The target was a putative calpain-like cysteine peptidase (clan CA, family C2) from Trypanosomatidae, possibly a single domain of the protein. Its site ran along an exposed strand edge, flanked by a loop on one side and a stretch of short helices and loops on the other.

Target sequence: MYGDRVHYENGQPTYTGDTVVKCFKDNGNGLLFRIVNNDEYRWAFYNDTTNYNMVVKVSFGKDSKVEPLMNTKTWRNERTAEFEFELHIAPTQTEMFIEGEPNGFKMVFTAEDMSTEGGDARELSDHPLATVAPIGRE

Starting minibinder, 70 residues: LKLTKLKTKTFREGDDLVIETIYIDENGNLYLEITTFYKNGTIKQILRVFIGKNGKIIRIVHYPIEEEKQ

This is the structural model for those sequences.
Amino acid sequence: MYGDRVHYENGQPTYTGDTVVKCFKDNGNGLLFRIVNNDEYRWAFYNDTTNYNMVVKVSFGKDSKVEPLMNTKTWRNERTAEFEFELHIAPTQTEMFIEGEPNGFKMVFTAEDMSTEGGDARELSDHPLATVAPIGRE
Amino acid sequence: LKLTKLKTKTFREGDDLVIETIYIDENGNLYLEITTFYKNGTIKQILRVFIGKNGKIIRIVHYPIEEEKQ
């Protein structure tokens, strides 16, 4: 099994796929794993941390035929006519994301510390760099 | 909230150009932004790491501009 060689630090996913991709691969062990099952046409995510909430945001191209699964939220962007999908994955949890046939996609992954200090949560959400898109280089 | 740039470093990793910038705010929080460019100069990815004054990583945001080419 090709996925059997993946090393997890804090548990293992509860969904089995034929492809596992490390979402933060250039920055350590990956932290978040995208699990693809091409026989079922499904994606899931596994959060292999004990201290970060993971937020996955994906925009699928207009020719995609995908549906949200379970706790995945979706809406249409009125400006682009693209489908936007969002999923939150708690530490050590596996969440089902979508079913179907993607045709082009862009993904943003965010790891947010679960610290119980209330001020930290507010500070993170209001921080200017947290909202900056990679558009325009001046 | 005011950010002060502490350091910018530019280097290559293989064919990619990498620009790292470190900022600090008035509360001592550090912000690291790493932008990676393809050889042709288009953005390949952006990583933003938010580090609290105690050195703890508070938030990591990864923007993979495109996962795969057509």

All structures here were predicted, and every verdict on binding came from scoring those modelled interfaces, not from experiment. Below, binder residues are identified by position, while names such as F24 belong to the target.

The binder's fifth strand initially paired with the target's edge, positions 58, 60 and 62 making backbone hydrogen bonds to D113, A111 and F109. The starting design was the first running best, and substitutions were carried forward only where stated.

Trial 1 changed I to V at position 65 and E to L at position 67, and ranked about level with the start. Loop position 65 had no lasting target contact either way, and leucine lay against F105 as glutamate had. New packing elsewhere, on L124 and L129, brought no net advantage.

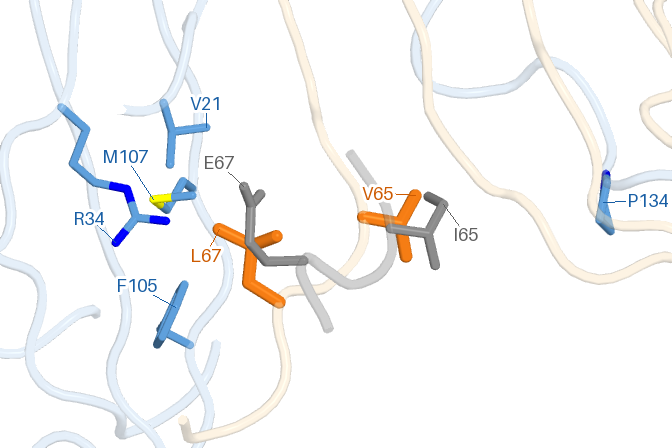
I to V at position 65 and E to L at position 67, with old side chains gray, new ones orange, and target residues including F105 and M107 blue. The close-ups each come from a single predicted structure, whose polar contacts are dashed; a bond that most other predictions lack is treated as absent in the text.

Trial 2 combined F to D at position 37, I to W at position 46 and I to P at position 58. It scored far below the running best, with no reliable binding mode. Only position 58 had held a steady contact. Proline lacks an amide hydrogen and distorts strands, so it may have broken the pairing with D113.

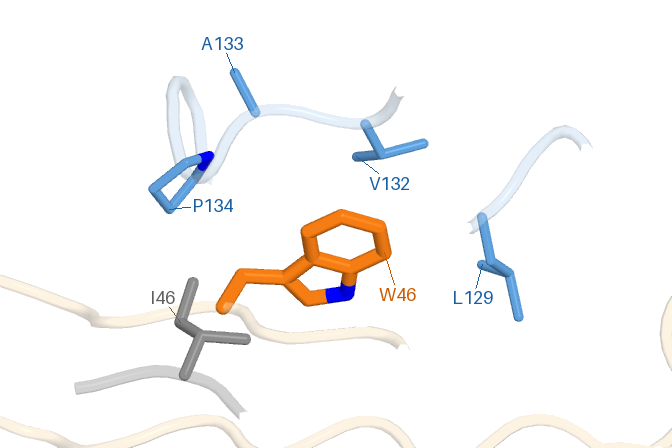
I to W at position 46, overlaid on the earlier pose near V132, A133 and P134.

In trial 3, F to L at position 37, K to T at position 56 and I to Q at position 60 had a strongly negative predicted effect. The binder could not be placed with confidence. Threonine could not replace the lysine's salt bridge to D113, and glutamine put a polar group where isoleucine had covered F24. Either could have contributed.

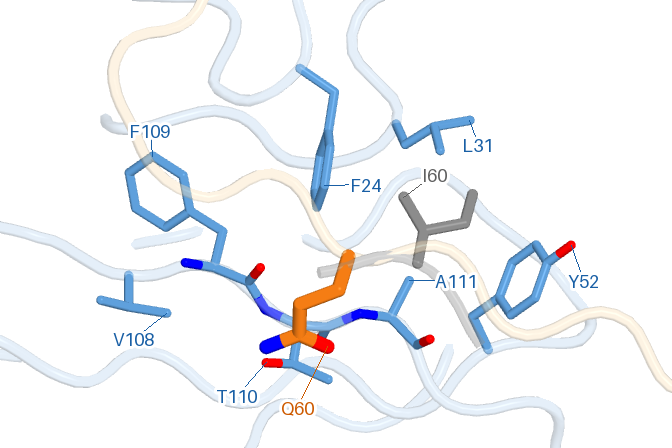
I to Q at position 60, overlaid on the earlier pose near F24, Y52 and A111.

Trial 4 made Y to R at position 23, R to Q at position 48 and I to V at position 60, leaving the rank essentially unchanged. Position 23 still only grazed L129. Glutamine exchanged the arginine's hydrogen bond to the L129 backbone for one to H127, and rested on L129. Valine, still nonpolar, preserved both the F24 contact and the pairing with A111.

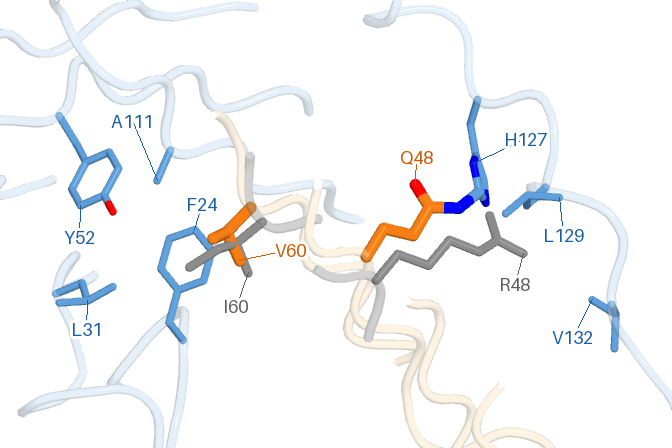
I to V at position 60 and R to Q at position 48, with F24, A111, H127 and L129.

Trial 5, F to E at position 37 with I to L at position 60, ranked higher and became the running best. Position 37, on the third strand, remained without a steady partner. Leucine kept the contacts of isoleucine and added packing on N27, Y52 and A111. Branching farther from the backbone, it probably filled this recess more completely.

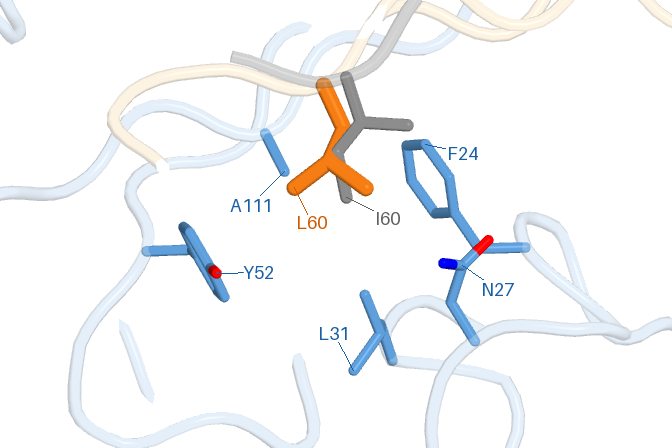
I to L at position 60, among F24, N27, Y52 and A111.

Trial 6 paired N to R at position 29 with K to Y at position 56. It ranked much lower and gave no dependable pose. Position 29 had made no steady contact, whereas the loop lysine had bridged to D113, hydrogen bonded to S115 and touched T116. Losing its charge was the likelier cause.

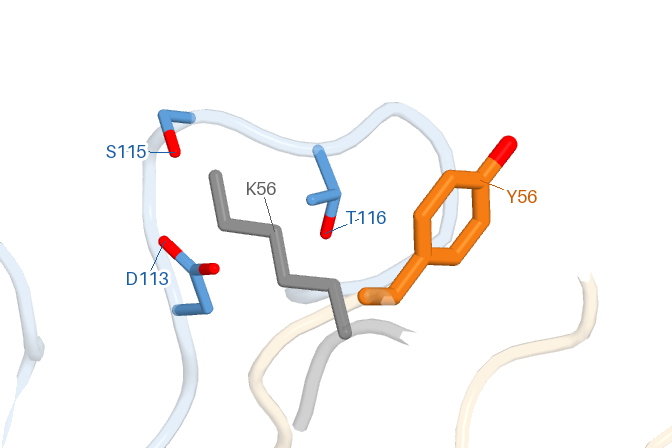
K to Y at position 56, overlaid on the earlier pose beside D113, S115 and T116.

For trial 7, I to H at position 43 and R to S at position 59, the predicted effect was sharply negative, and the placement became uncertain. Loop position 43 had lacked a regular partner. The arginine, on the pairing strand, had lain across T110 and formed a salt bridge with E112. Serine had neither the reach nor the charge for that role.

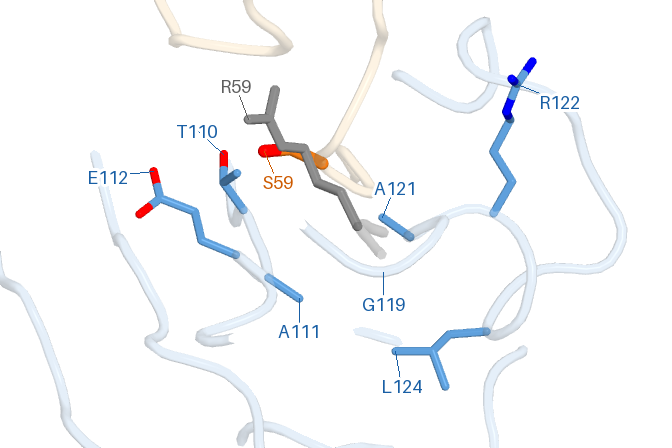
R to S at position 59, with T110 and E112.

Trial 8 changed I to V at position 46 and F to R at position 50, both on the fourth strand. It scored far below the running best, without a credible docked arrangement. Position 46 had no stable contact, but the phenylalanine had rested against H127, and a flexible, charged side chain may have been a poor replacement for its ring.

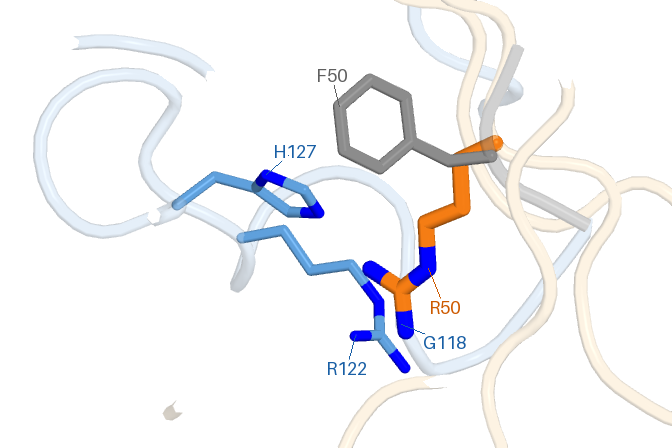
F to R at position 50, overlaid on the earlier pose near R122 and H127.

Trial 9 introduced Y to F at position 23, Q to R at position 45 and H to Y at position 62. It scored far above the running best and replaced it. Position 23 moved from L129 to I135, and the previously unengaged position 45 formed a salt bridge with D26. Tyrosine gave up the histidine's hydrogen bond to C23 but packed across C23, F24 and F109, keeping the strand pairing. The binder also shifted, gaining salt bridges from position 67 to K25 and R34 while position 60 left Y52. The gain could not be assigned to one substitution.

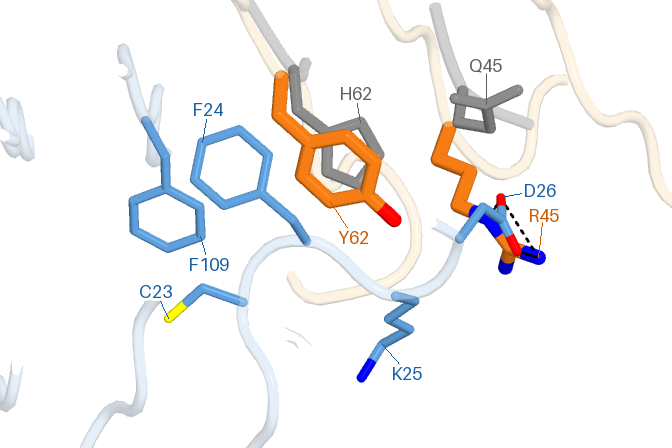
H to Y at position 62 and Q to R at position 45, with C23, F24, D26 and F109.

Trial 10 combined K to F at position 56, Y to W at position 62 and K to A at position 69, and ranked far lower. No trustworthy pose emerged. The substitutions removed the charge facing D113, enlarged the ring beside F24 and F109, and shortened a side chain that had touched G104 and F105. Any of these might have hurt.

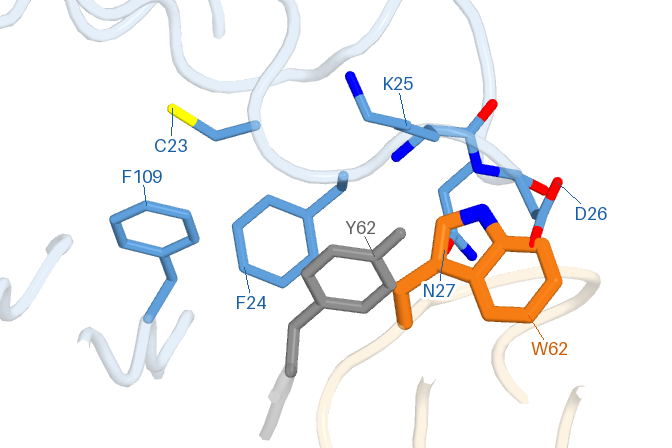
Y to W at position 62, overlaid on the earlier pose near C23, F24 and F109.

With E to P at position 37 and F to V at position 50, trial 11 scored far below the running best. The glutamate had by then acquired a salt bridge to R137, and the phenylalanine lay on L129. Neither replacement held a steady contact, and proline may also have distorted the third strand. As the binder shifted, position 69 lost its backbone pairing with F105.

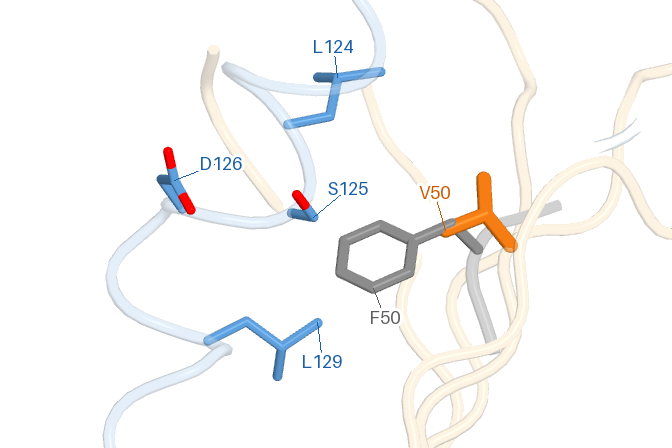
F to V at position 50, near L124 and L129.

Trial 12 made F to L at position 23, R to D at position 45 and L to F at position 60. The predicted effect was large and negative. Position 23 lost I135, while position 45 switched its salt bridge from D26 to K25. Phenylalanine at position 60 reached F24, L31 and Y52, but the binder moved and position 67 lost its salt bridges. A fuller recess may have come at the expense of the surrounding fit.

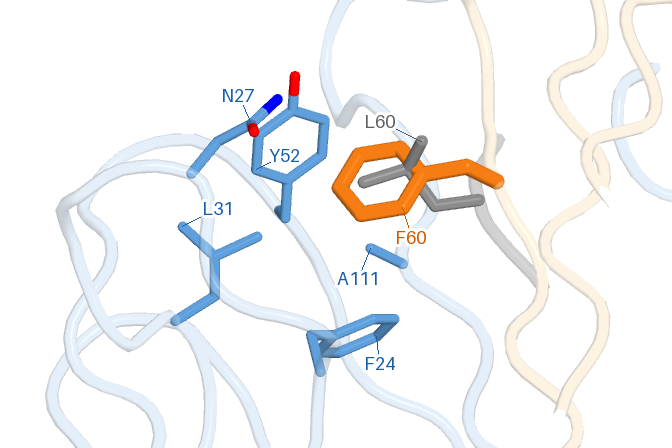
L to F at position 60, among F24, L31, Y52 and A111.

Trial 13, comprising E to D at position 33, I to V at position 46 and F to L at position 50, ranked much lower and yielded no convincing complex. Position 33 had only brushed P134 and I135, and position 46 had brushed P134, while position 50 had packed on L129. Shrinking all three side chains perhaps withdrew too much surface from this segment.

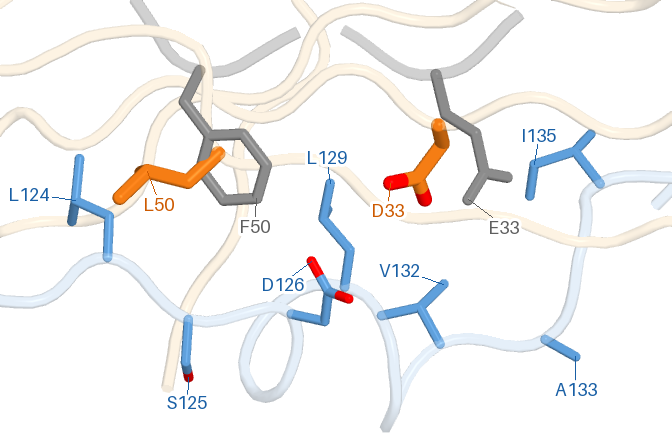
F to L at position 50 and E to D at position 33, overlaid on the earlier pose near L129 and I135.

In trial 14, I to V at position 19 and K to D at position 56 scored far below the running best, leaving the pose unresolved. Position 19 had made only marginal contact with R137. Aspartate replaced the lysine that bound D113 and S115, probably turning attraction to D113 into repulsion.

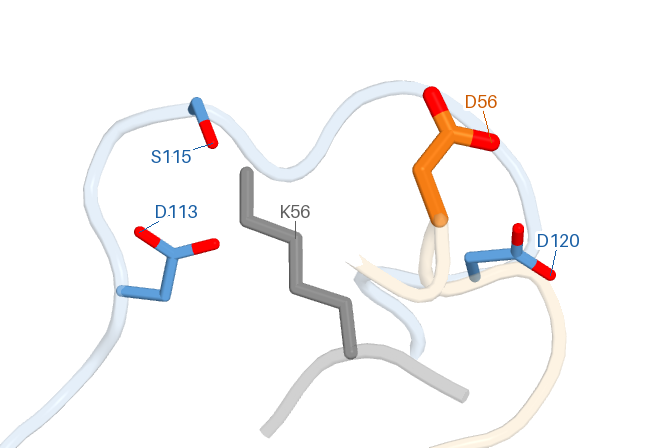
K to D at position 56, overlaid on the earlier pose beside D113 and S115.

Trial 15 changed F to T at position 23 and E to W at position 67, with a strongly negative predicted effect. Threonine lost I135. Tryptophan spread over V21, C23, R34, M107 and F109 but gave up the salt bridges to K25 and R34. The binder shifted, loosening its contact with L129 and its pairing with F105. Unlike leucine in trial 1, this substitution removed established ionic contacts, which may have mattered.

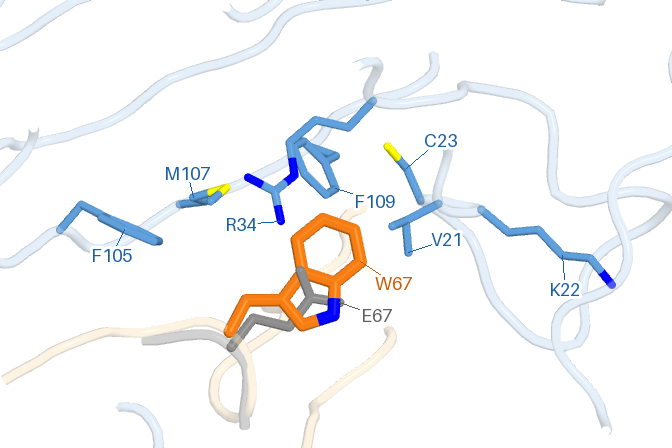
E to W at position 67, with V21, R34, M107 and F109.

Trial 16 joined R to M at position 45 with I to V at position 58 and ranked far lower, its binding mode in doubt. Neutral methionine could not sustain the salt bridge to D26. Valine could in principle still pair with D113, but offered less surface toward L124, which isoleucine had touched.

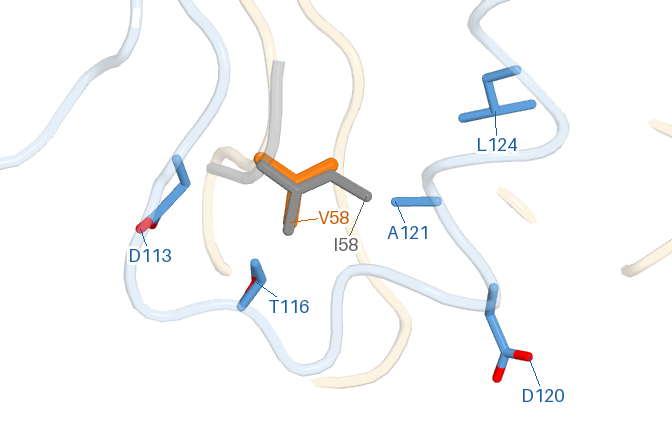
I to V at position 58, near D113, T116 and L124.

Trial 17 reversed two earlier substitutions, with F to Y at position 23 and L to I at position 60, and added Y to V at position 62. It scored far below the running best. Position 23 returned from I135 to L129, and position 60 packed on F24 instead of A111. Valine retained F24 but lost packing on C23 and F109, and the salt bridges of position 67 disappeared. Backbone pairing at positions 60 and 62 survived, suggesting that it was insufficient alone.

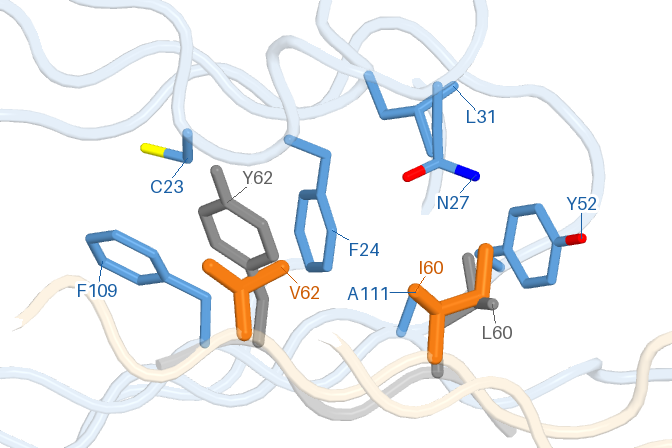
Y to V at position 62 and L to I at position 60, with C23, F24, F109 and A111.

The predicted effect of trial 18, R to M at position 48 and I to S at position 58, was heavily negative, with no secure placement. The arginine had lain against L129 and the isoleucine against L124. Small, polar serine offered little to that leucine, while methionine lacked the hydrogen-bond donors of both arginine and the glutamine tolerated in trial 4.

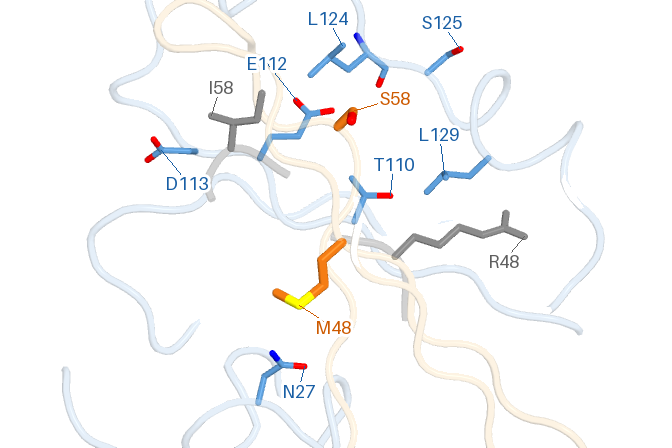
R to M at position 48 and I to S at position 58, overlaid on the earlier pose near D113, L124 and L129.

Trial 19, F to Y at position 50 and E to N at position 68, scored above the running best and took its place. Tyrosine extended the ring's packing from L129 to L124 and H127. Asparagine kept the contact with K106 and added a hydrogen bond to the M107 backbone. Positions 5 and 23 also engaged G136, so several small gains probably combined.

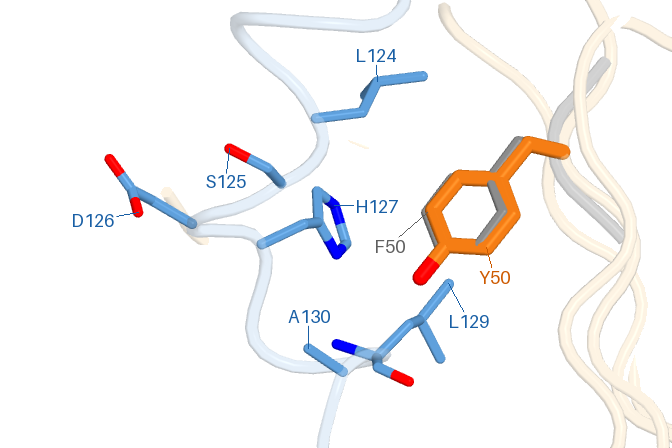
F to Y at position 50, beside L124, H127 and L129.

This design was the best overall. It carried the substitutions of trials 5, 9 and 19 and ranked far higher than the start, with a confidently predicted interface.

Its sequence was: LKLTKLKTKTFREGDDLVIETIFIDENGNLYLEITTEYKNGTIKRILRVYIGKNGKIIRLVYYPIEENKQ

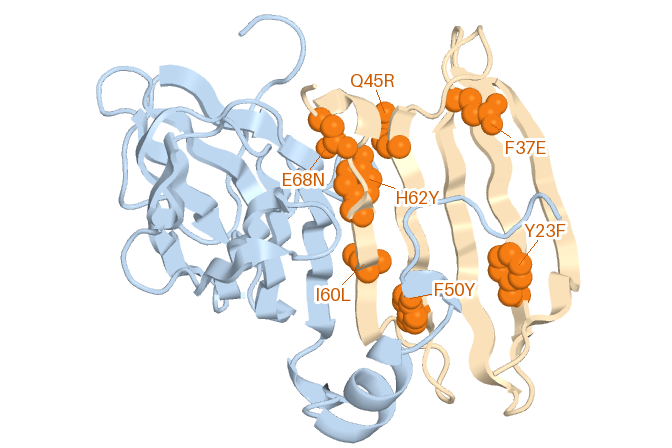
The whole final complex, with the target pale blue, the binder pale orange and side chains that differ from the start as orange spheres.

The predictions favored a strand paired with D113, A111 and F109 through positions 58, 60 and 62, carrying isoleucine, leucine and tyrosine respectively. On the target's L124 to R137 segment, they favored tyrosine at position 50, phenylalanine at position 23 and a hydrogen-bonding side chain such as arginine at position 48, with asparagine at position 68 meeting M107 on the opposite flank. Complementary charges surrounded this core: lysine at position 56 for D113, arginine at positions 59 and 45 for E112 and D26, and glutamate at positions 67 and 37 for K25, R34 and R137.

Since substitutions always came in groups, each preference remained an inference. The models argued against replacing the lysine at position 56, putting proline in the strands, shortening positions 58 and 59, or giving up the ring at position 50. They also disfavored extra bulk at positions 60, 62 and 67, where a close fit that preserved the neighboring salt bridges appeared to matter more than size.